The binder covered a surface near the N-terminus of its target, a bacterial mRNA interferase toxin of the RelE/StbE family from a type II toxin-antitoxin system. This surface combined an exposed strand edge, a hydrophobic patch on the neighboring helices and several charged side chains.

Target sequence: MIIHVHRRFKKRYVKLSPFLREKIDRVIMLFEQTPFAPSLCNHALVGALKDKRAISVTSDIRIIYEMEGEHAVVLFLDVGRHGQVYK

Starting design, a 116-residue nanobody (VHH): QVQLQESGGGLVQAGGSLRLSCVASGRTSDDLTIVWFRQAPGKERKFVAAINFVLTQYAESVKGRFTISRDNAKNTVHLQMNSLKPEDTAVYYCHSRDYSTGRDYWGKGTQVTVSS

Folding the sequences together gives this model.
């Protein structure tokens, strides 16, 4: 699995607290090893975000991503609160 | 456009070290994901290491021996290769993808040869 990061993900990541950034980093490490680990709540999105997926960092913080070749290549598109990233 | 140029390849004895560089030029103030691949003669191109804003990644065969790093002031990514083995012999390529256009960028490659 090769992970790429979109500029929007970076822009939102740097505005989050150090605590949330550390938690995001740990979630990404878990995702790299086990993308469907139960705690990630990994699921496909619908509607305008068709073909994208989400994983959970906290109860309200999500990472939005897309993939190629069954997670051979992953692009982290966005991170933030549920209402912020599903727009 | 992004242009990538590798340097730092050469001939080294087993157990030795080399430092590769990938210089990115053209438009980019973004945090590019830079990926190193290698291709031995008659074999498929294989992942070696990647660096982005969040993390570094390594192929299992190089973990603990290779270190990827970035010098943003020079738009340069380095691959420090220690404890080299003959099986590390390959052409090393750096790669990036612009996700706004879907374009892939490849360097021309730099040869690394590790003698026993």
């Amino acid at each position: 699995m090769i992970i790429h990061v979109h500029r929007r993900f970076k822009k939102r990541y740097v505005k989050l607290s150090p605590f949330l950034r550390e938690k995001i980093d740990r979630v990404i490490m878990l995702f790299e090893q086990t993308p469907f680990a139960p705690s990630l709540c990994n699921h496909a999105l619908v509607g305008a975000l068709k073909d994208k997926r989400a994983i959970s960092v906290t109860s309200d913080i999500r990472i939005i991503y897309e993939m190629e070749g069954e997670h051979a290549v992953v692009l982290f598109l966005d991170v933030g609160r549920h209402g912020q990233v599903y727009k | 456009q992004v242009q990538l140029q590798e340097s730092g390849g050469g001939l080294v004895q087993a157990g030795g070290s080399l430092r590769l560089s990938c210089v990115a030029s053209g438009r980019t103030s973004d945090d590019l994901t830079i990926v190193w691949f290698r291709q031995a003669p008659g074999k498929e191109r294989k992942f070696v290491a990647a660096i982005n804003f969040v993390l570094t990644q390594y192929a299992e065969s190089v973990k603990g021996r290779f270190t990827i790093s970035r010098d943003n002031a020079k738009n340069t990514v380095h691959l420090q290769m220690n404890s080299l083995k003959p099986e590390d012999t390959a052409v090393y390529y750096c790669h990036s993808r612009d996700y706004s256009t879907g374009r892939d960028y490849w360097g021309k490659g730099t040869q690394v040869t590790v003698s026993s």

On the target, the strand ran from Ile2 to Val5, between Met1 and His6. Helices supplied Arg7, Phe9, Lys10, Tyr13, Ile28 and Glu32, while Glu68 and Leu75 lay in strands later in the chain. Residues are numbered sequentially along each chain, not by an antibody scheme. None of these binders was made or assayed, and all structures and effects on binding are predictions. Each candidate carried one or two nanobody mutations and was compared with the best design so far, from which it was derived.

The first candidate carried Q57Y in CDR2. Gln57 had hydrogen-bonded to the target's backbone at Met1 and Ile3 and to its Glu32, while resting against Ile3 and Glu32. The mutation was predicted to be strongly deleterious. No reliable binding mode emerged, probably because a rigid aromatic ring could not reproduce the bonds of an amide that both donates and accepts.

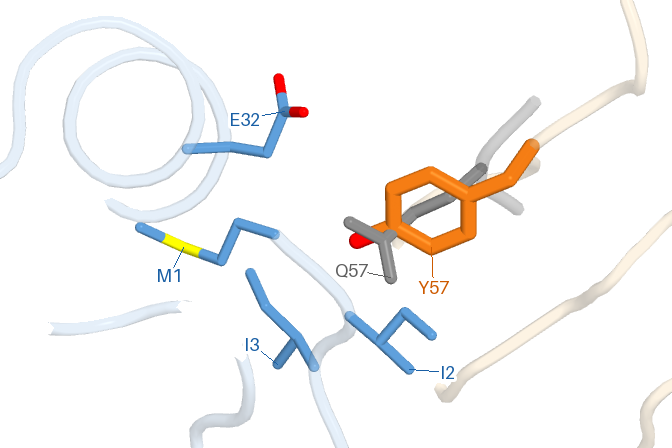
Q57Y near target Met1, Ile2, Ile3 and Glu32, with the old side chain in gray, the new one in orange and target residues in blue. Here and below, any dashes link polar atoms that lie close in one sampled model; the text follows the consensus of the predictions, so the two can differ.

F53L and V54T were introduced together in CDR2, where Phe53 had lain against the target's Lys10 and Tyr13, and Val54 against its Ile28. This candidate was expected to be a much weaker binder, and its placement on the toxin was uncertain. A threonine hydroxyl may have suited the hydrophobic patch poorly, although the two mutations were not separated.

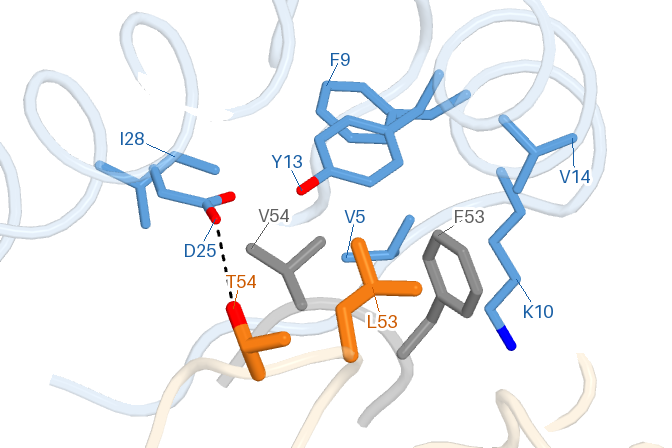
F53L and V54T with target residues including Lys10, Tyr13 and Ile28.

T33I altered a CDR1 threonine that had contacted the target's His4 and hydrogen-bonded to the backbone of its Val5. The change was computed to be highly unfavorable. The complex could not be modelled with confidence; loss of the hydroxyl and added bulk beside the strand were both plausible causes.

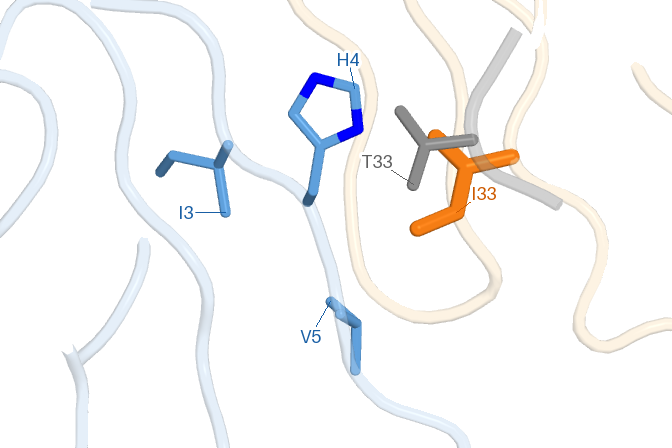
T33I beside Ile3, His4 and Val5 of the target.

In CDR3, R97P replaced the arginine that had formed a salt bridge with the target's Glu68. It was predicted to diminish binding sharply, leaving no well-defined complex. Proline removed the positive charge and may also have distorted the backbone at the base of the loop.

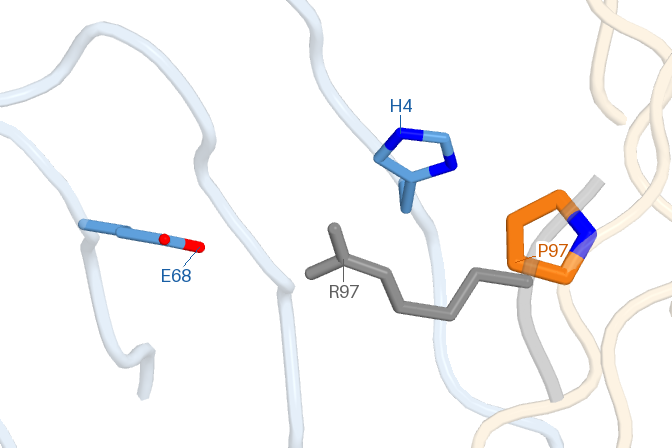
R97P with target His4 and Glu68.

Y99G, also in CDR3, changed a tyrosine that had hydrogen-bonded to the target's His4 and packed against both His4 and Leu75. The mutation was predicted to be deleterious. Gly99 only grazed the target's His6 and Leu75. Elsewhere, binder Leu55 lost its contact with target Ile3, and binder Asp30 gained a salt bridge to target Lys10. That new pairing apparently did not make up for the packing lost with the ring.

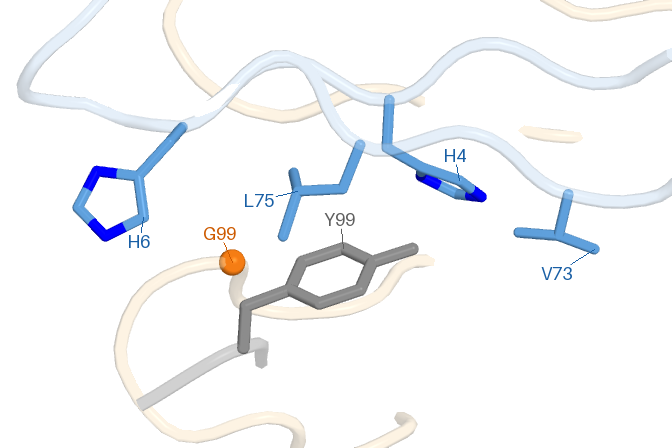
Y99G among target His4, His6, Val73 and Leu75.

Another candidate combined D31Y and T33L in CDR1. Asp31 had only brushed the target's Val5, whereas Thr33 had bonded to that residue's backbone and leaned on target His4. The pair was computed to be very unfavorable, and no dependable interface was obtained. Leucine, like isoleucine, could not supply the threonine's hydrogen bond, but the large ring at position 31 may have contributed too.

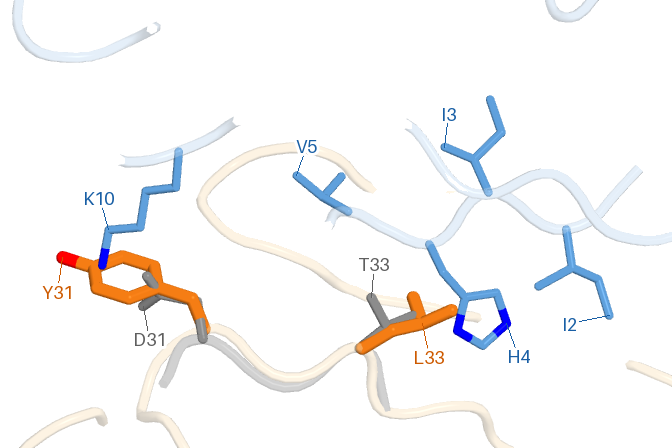
D31Y and T33L, superimposed on the earlier design's pose, with target Ile2 through Val5 and Lys10.

D31S was paired with Q57R. Asp31 had made marginal contact with target Val5, and Gln57 had bonded to target Met1, Ile3 and Glu32. Together the mutations were predicted to diminish binding greatly, and the nanobody had no settled position. Although arginine could in principle pair with the target's Glu32, its side chain is longer than glutamine's and cannot accept hydrogen bonds, which may have spoiled the fit to the strand. The serine's share was unknown.

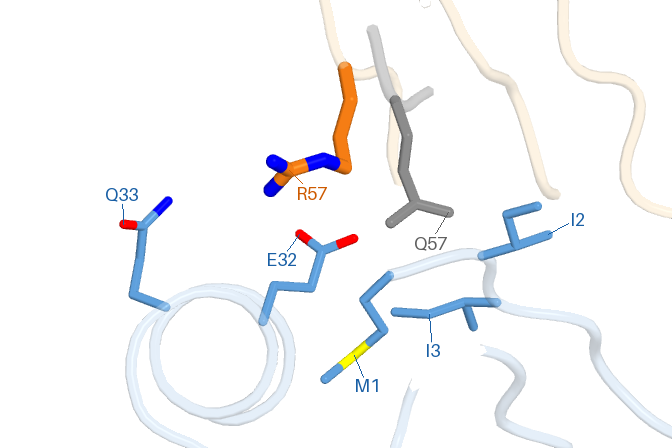
Q57R with target Met1, Ile2, Ile3, Glu32 and Gln33.

D31G in CDR1 and A50S in CDR2 changed residues that had scarcely reached the target's Val5 and Ile2, respectively. A far weaker binder was expected from this combination, for which no trustworthy pose was found. The original contacts did not explain so large an effect.

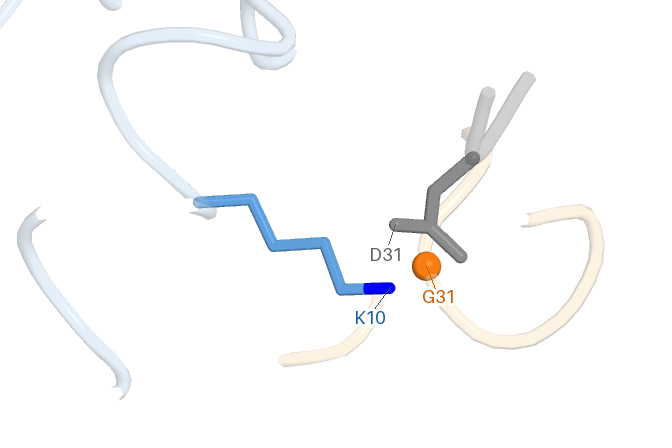
D31G shown with Lys10 of the target.

R97F put an aromatic ring in place of the CDR3 arginine paired with target Glu68. This mutation was predicted to be severely deleterious, with the binding geometry left unresolved. Since phenylalanine lacks proline's backbone restriction, the result pointed to the missing salt bridge as a shared cause.

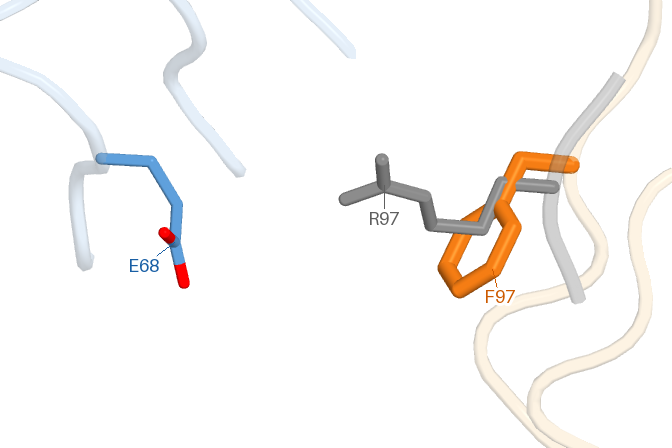
R97F shown with Glu68 of the target.

Q57L exchanged the CDR2 amide that had bonded to target Met1, Ile3 and Glu32 for a hydrocarbon of similar size. The exchange was computed to be strongly unfavorable and gave no credible complex. Filling the space was apparently insufficient, which supported the inference that this position depended on glutamine's hydrogen bonds.

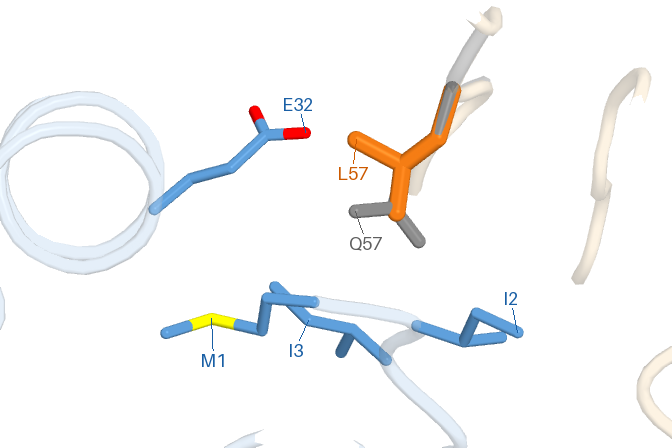
Q57L, overlaid on the earlier design's pose, near target Met1, Ile2, Ile3 and Glu32.

T33V returned to the CDR1 threonine that had touched target His4 and bonded to the backbone of target Val5. It was predicted to diminish binding substantially, and no contacts could be assigned reliably. Valine has nearly the shape of threonine, with a methyl in place of the hydroxyl, so the lost hydrogen bond explained the results at this position better than bulk did.

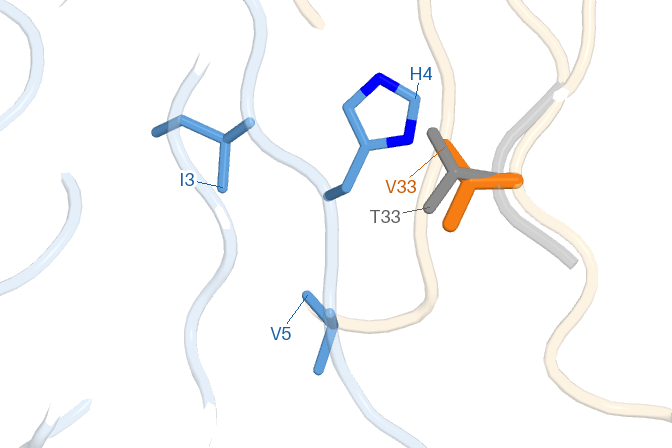
T33V alongside target Ile3, His4 and Val5.

R97I placed a branched aliphatic side chain at the CDR3 position that had bridged to target Glu68. The candidate was expected to be a weaker binder. Ile97 made only glancing contact with target His4, while binder Asp30 picked up a salt bridge to target Lys10. Isoleucine may have fitted the base of the loop better than proline or phenylalanine, but all three results were consistent with a need for positive charge here.

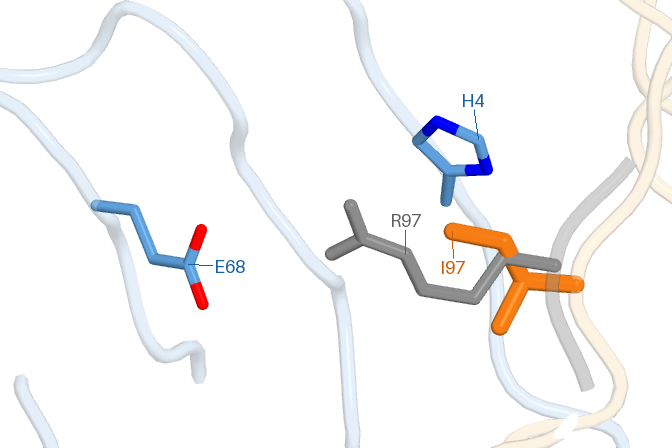
R97I near target His4 and Glu68.

N52Y enlarged a CDR2 residue that had hydrogen-bonded to the backbone of target Ile3 and sat against target Val5. It was computed to be highly unfavorable. The nanobody could not be placed with any certainty, possibly because tyrosine was too large for a site where a short amide had reached the strand.

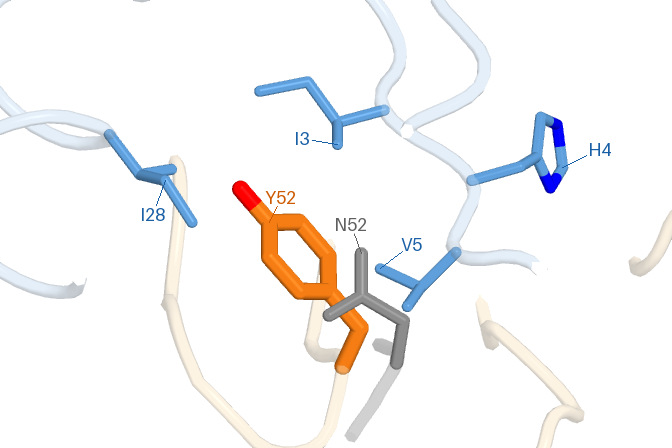
N52Y with target Ile3, His4, Val5 and Ile28.

D30E and V35F were combined in CDR1. Asp30 had lain against the target's Arg7 in a salt bridge, and Val35 had lightly touched its Ile2 and His4. The combination was predicted to be very deleterious and yielded no convincing arrangement of the two proteins. Because glutamate retained the charge, crowding by Phe35 seemed the likelier cause, though neither mutation was examined alone.

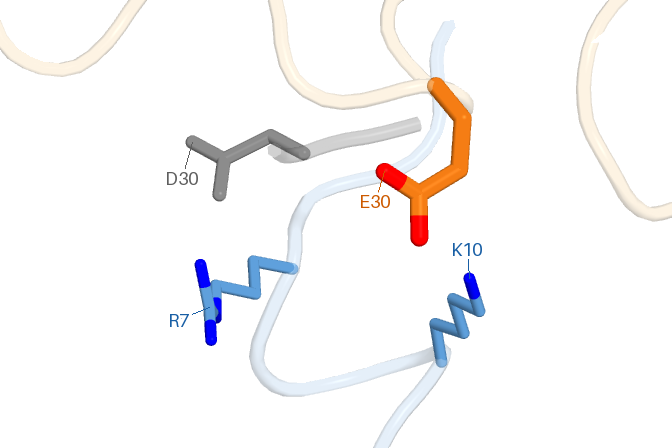
D30E, superimposed on the earlier design's pose, with target Arg7 and Lys10.

F53I in CDR2 was joined by Y99H in CDR3. Phe53 had contacted target Lys10 and Tyr13, while Tyr99 had covered target His4 and Leu75 and hydrogen-bonded to His4. These mutations were predicted to boost binding, and the candidate replaced the starting design as the best design so far. Ile53 and His99 kept the packing partners of their predecessors, and binder Val54 gained contact with target Tyr13. The hydrogen bond from position 99 disappeared, suggesting, together with Y99G, that a ring mattered more there than the hydroxyl. The gain could not be assigned to either mutation individually.

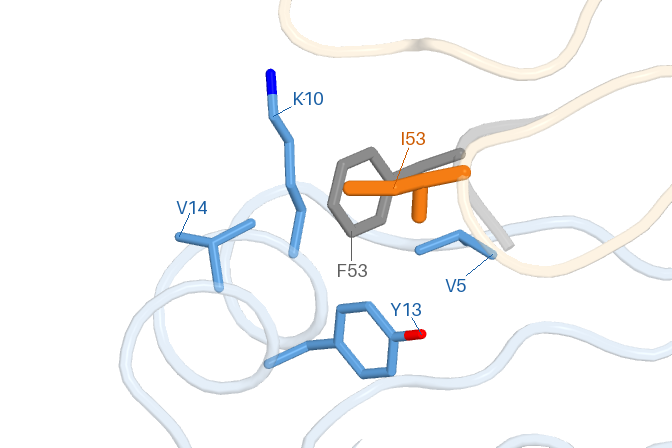
F53I among target Val5, Lys10, Tyr13 and Val14.

On that background, S29T and V35R changed CDR1 residues in slight contact with the target, Ser29 with its Arg7 and Val35 with its Ile2 and His4. The resulting nanobody was expected to be a much weaker binder, and its orientation was undetermined. As with V35F, a large residue at position 35 may have lacked room, but in both candidates a second mutation clouded the interpretation.

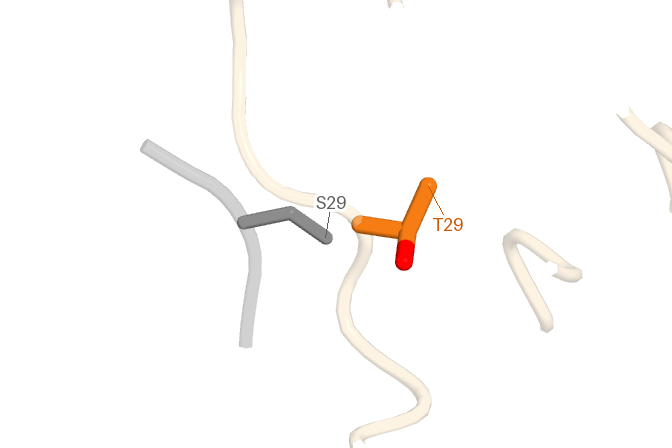
S29T, overlaid on the earlier design's pose, with no target residue near enough to be drawn.

L55I shifted the branch point of a CDR2 side chain that had rested on target Ile3 and Ile28. The mutation was computed to be favorable and was carried forward with F53I and Y99H. Ile55 preserved those contacts and also reached target Glu32. With size and hydrophobicity essentially unchanged, a closer match in shape was the likely reason.

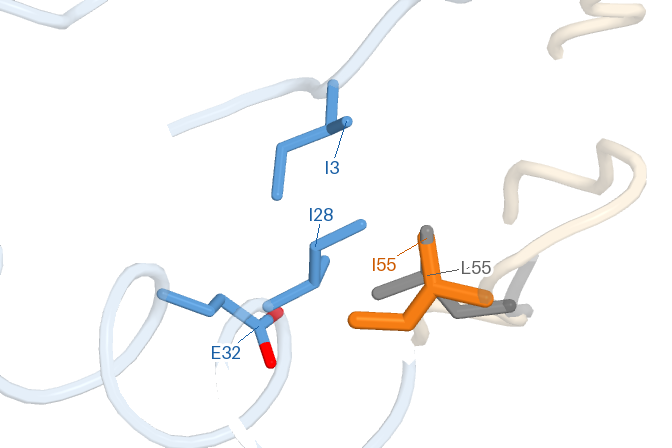
L55I beside target Ile3, Ile28 and Glu32.

L32D introduced a negative charge into CDR1. Leu32 had packed against the target's Arg7 and Lys10, and its backbone had hydrogen-bonded to that of target Val5. The change was predicted to be beneficial and became part of the best design so far. Asp32 kept the backbone bond, contacted target Val5 and Lys10, and formed a salt bridge with Lys10. Matching the charge of this basic patch presumably outweighed two apparent costs: framework Arg70 of the binder now lay near the similarly charged Lys10, and framework Phe37 no longer packed against target Ile2.

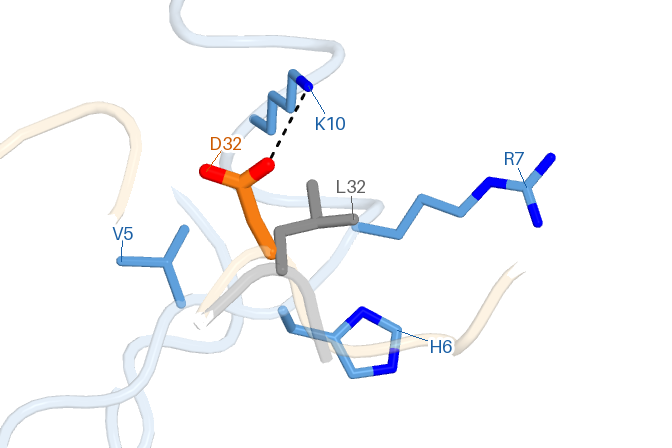
L32D with target Val5, His6, Arg7 and Lys10.

D30Q and D31G replaced the two adjacent CDR1 aspartates. In the best design so far, their contacts differed from those at the start: Asp30 lay against target His6 and shared a backbone hydrogen bond with target Arg7, while Asp31 touched and hydrogen-bonded to target His4. The pair was computed to be strongly unfavorable. The nanobody adopted a different pose, in which Gln30 bonded to target Met1, Ile3 and Glu32, the former partners of binder Gln57, and Gly31 skimmed target Asp25, Ile28 and Glu32. Losing the bond to His4 and the negative charges may have undermined the original arrangement, though the individual effects were not resolved.

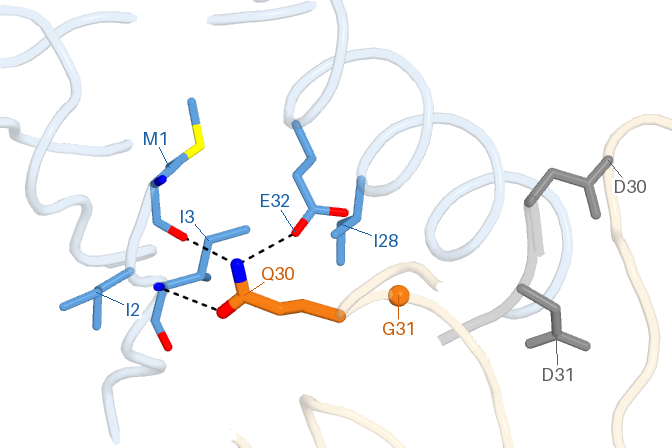
D30Q and D31G, with the previous binder superimposed on the new pose, near target Met1, Ile2, Ile3, Ile28 and Glu32.

The best design overall carried L32D, F53I, L55I and Y99H. It was expected to be a much stronger binder than the starting nanobody, and its interface was modelled with confidence.

Final sequence: QVQLQESGGGLVQAGGSLRLSCVASGRTSDDDTIVWFRQAPGKERKFVAAINIVITQYAESVKGRFTISRDNAKNTVHLQMNSLKPEDTAVYYCHSRDHSTGRDYWGKGTQVTVSS

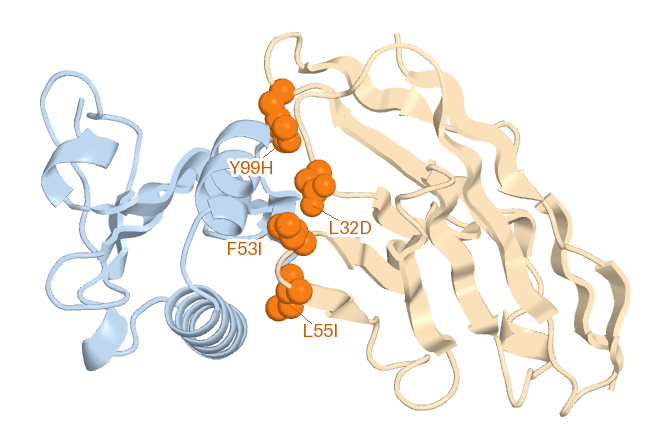
The whole final complex, with the target in pale blue, the binder in pale orange and the side chains that differ from the start as orange spheres.

Taken together, the predictions favored a binder that met the backbone of the toxin's N-terminal strand with well-fitted polar side chains: Thr33 at target Val5, Asn52 at target Ile3, and Gln57 at target Met1 and Ile3. Around this core they favored compact hydrophobic residues in CDR2, with Ile53 against the target's Lys10 and Tyr13, Val54 against its Phe9, Tyr13 and Ile28, and Ile55 against its Ile3, Ile28 and Glu32. A ring at binder position 99 covered target His4 and Leu75, and framework Phe47, which was never varied, covered target Ile2. Complementary charges completed the preferred interface, with binder Asp32 facing target Lys10 and binder Arg97 facing target Glu68.

The predictions argued against trading the binder's polar groups at positions 33, 52 and 57 for aliphatic or aromatic ones, even where size was preserved, and against removing the charge at 97 or the ring at 99. Less certainly, because the evidence came from paired mutations, they also disfavored bulky residues at 35, a polar residue at 54 and replacement of the aspartates at 30 and 31.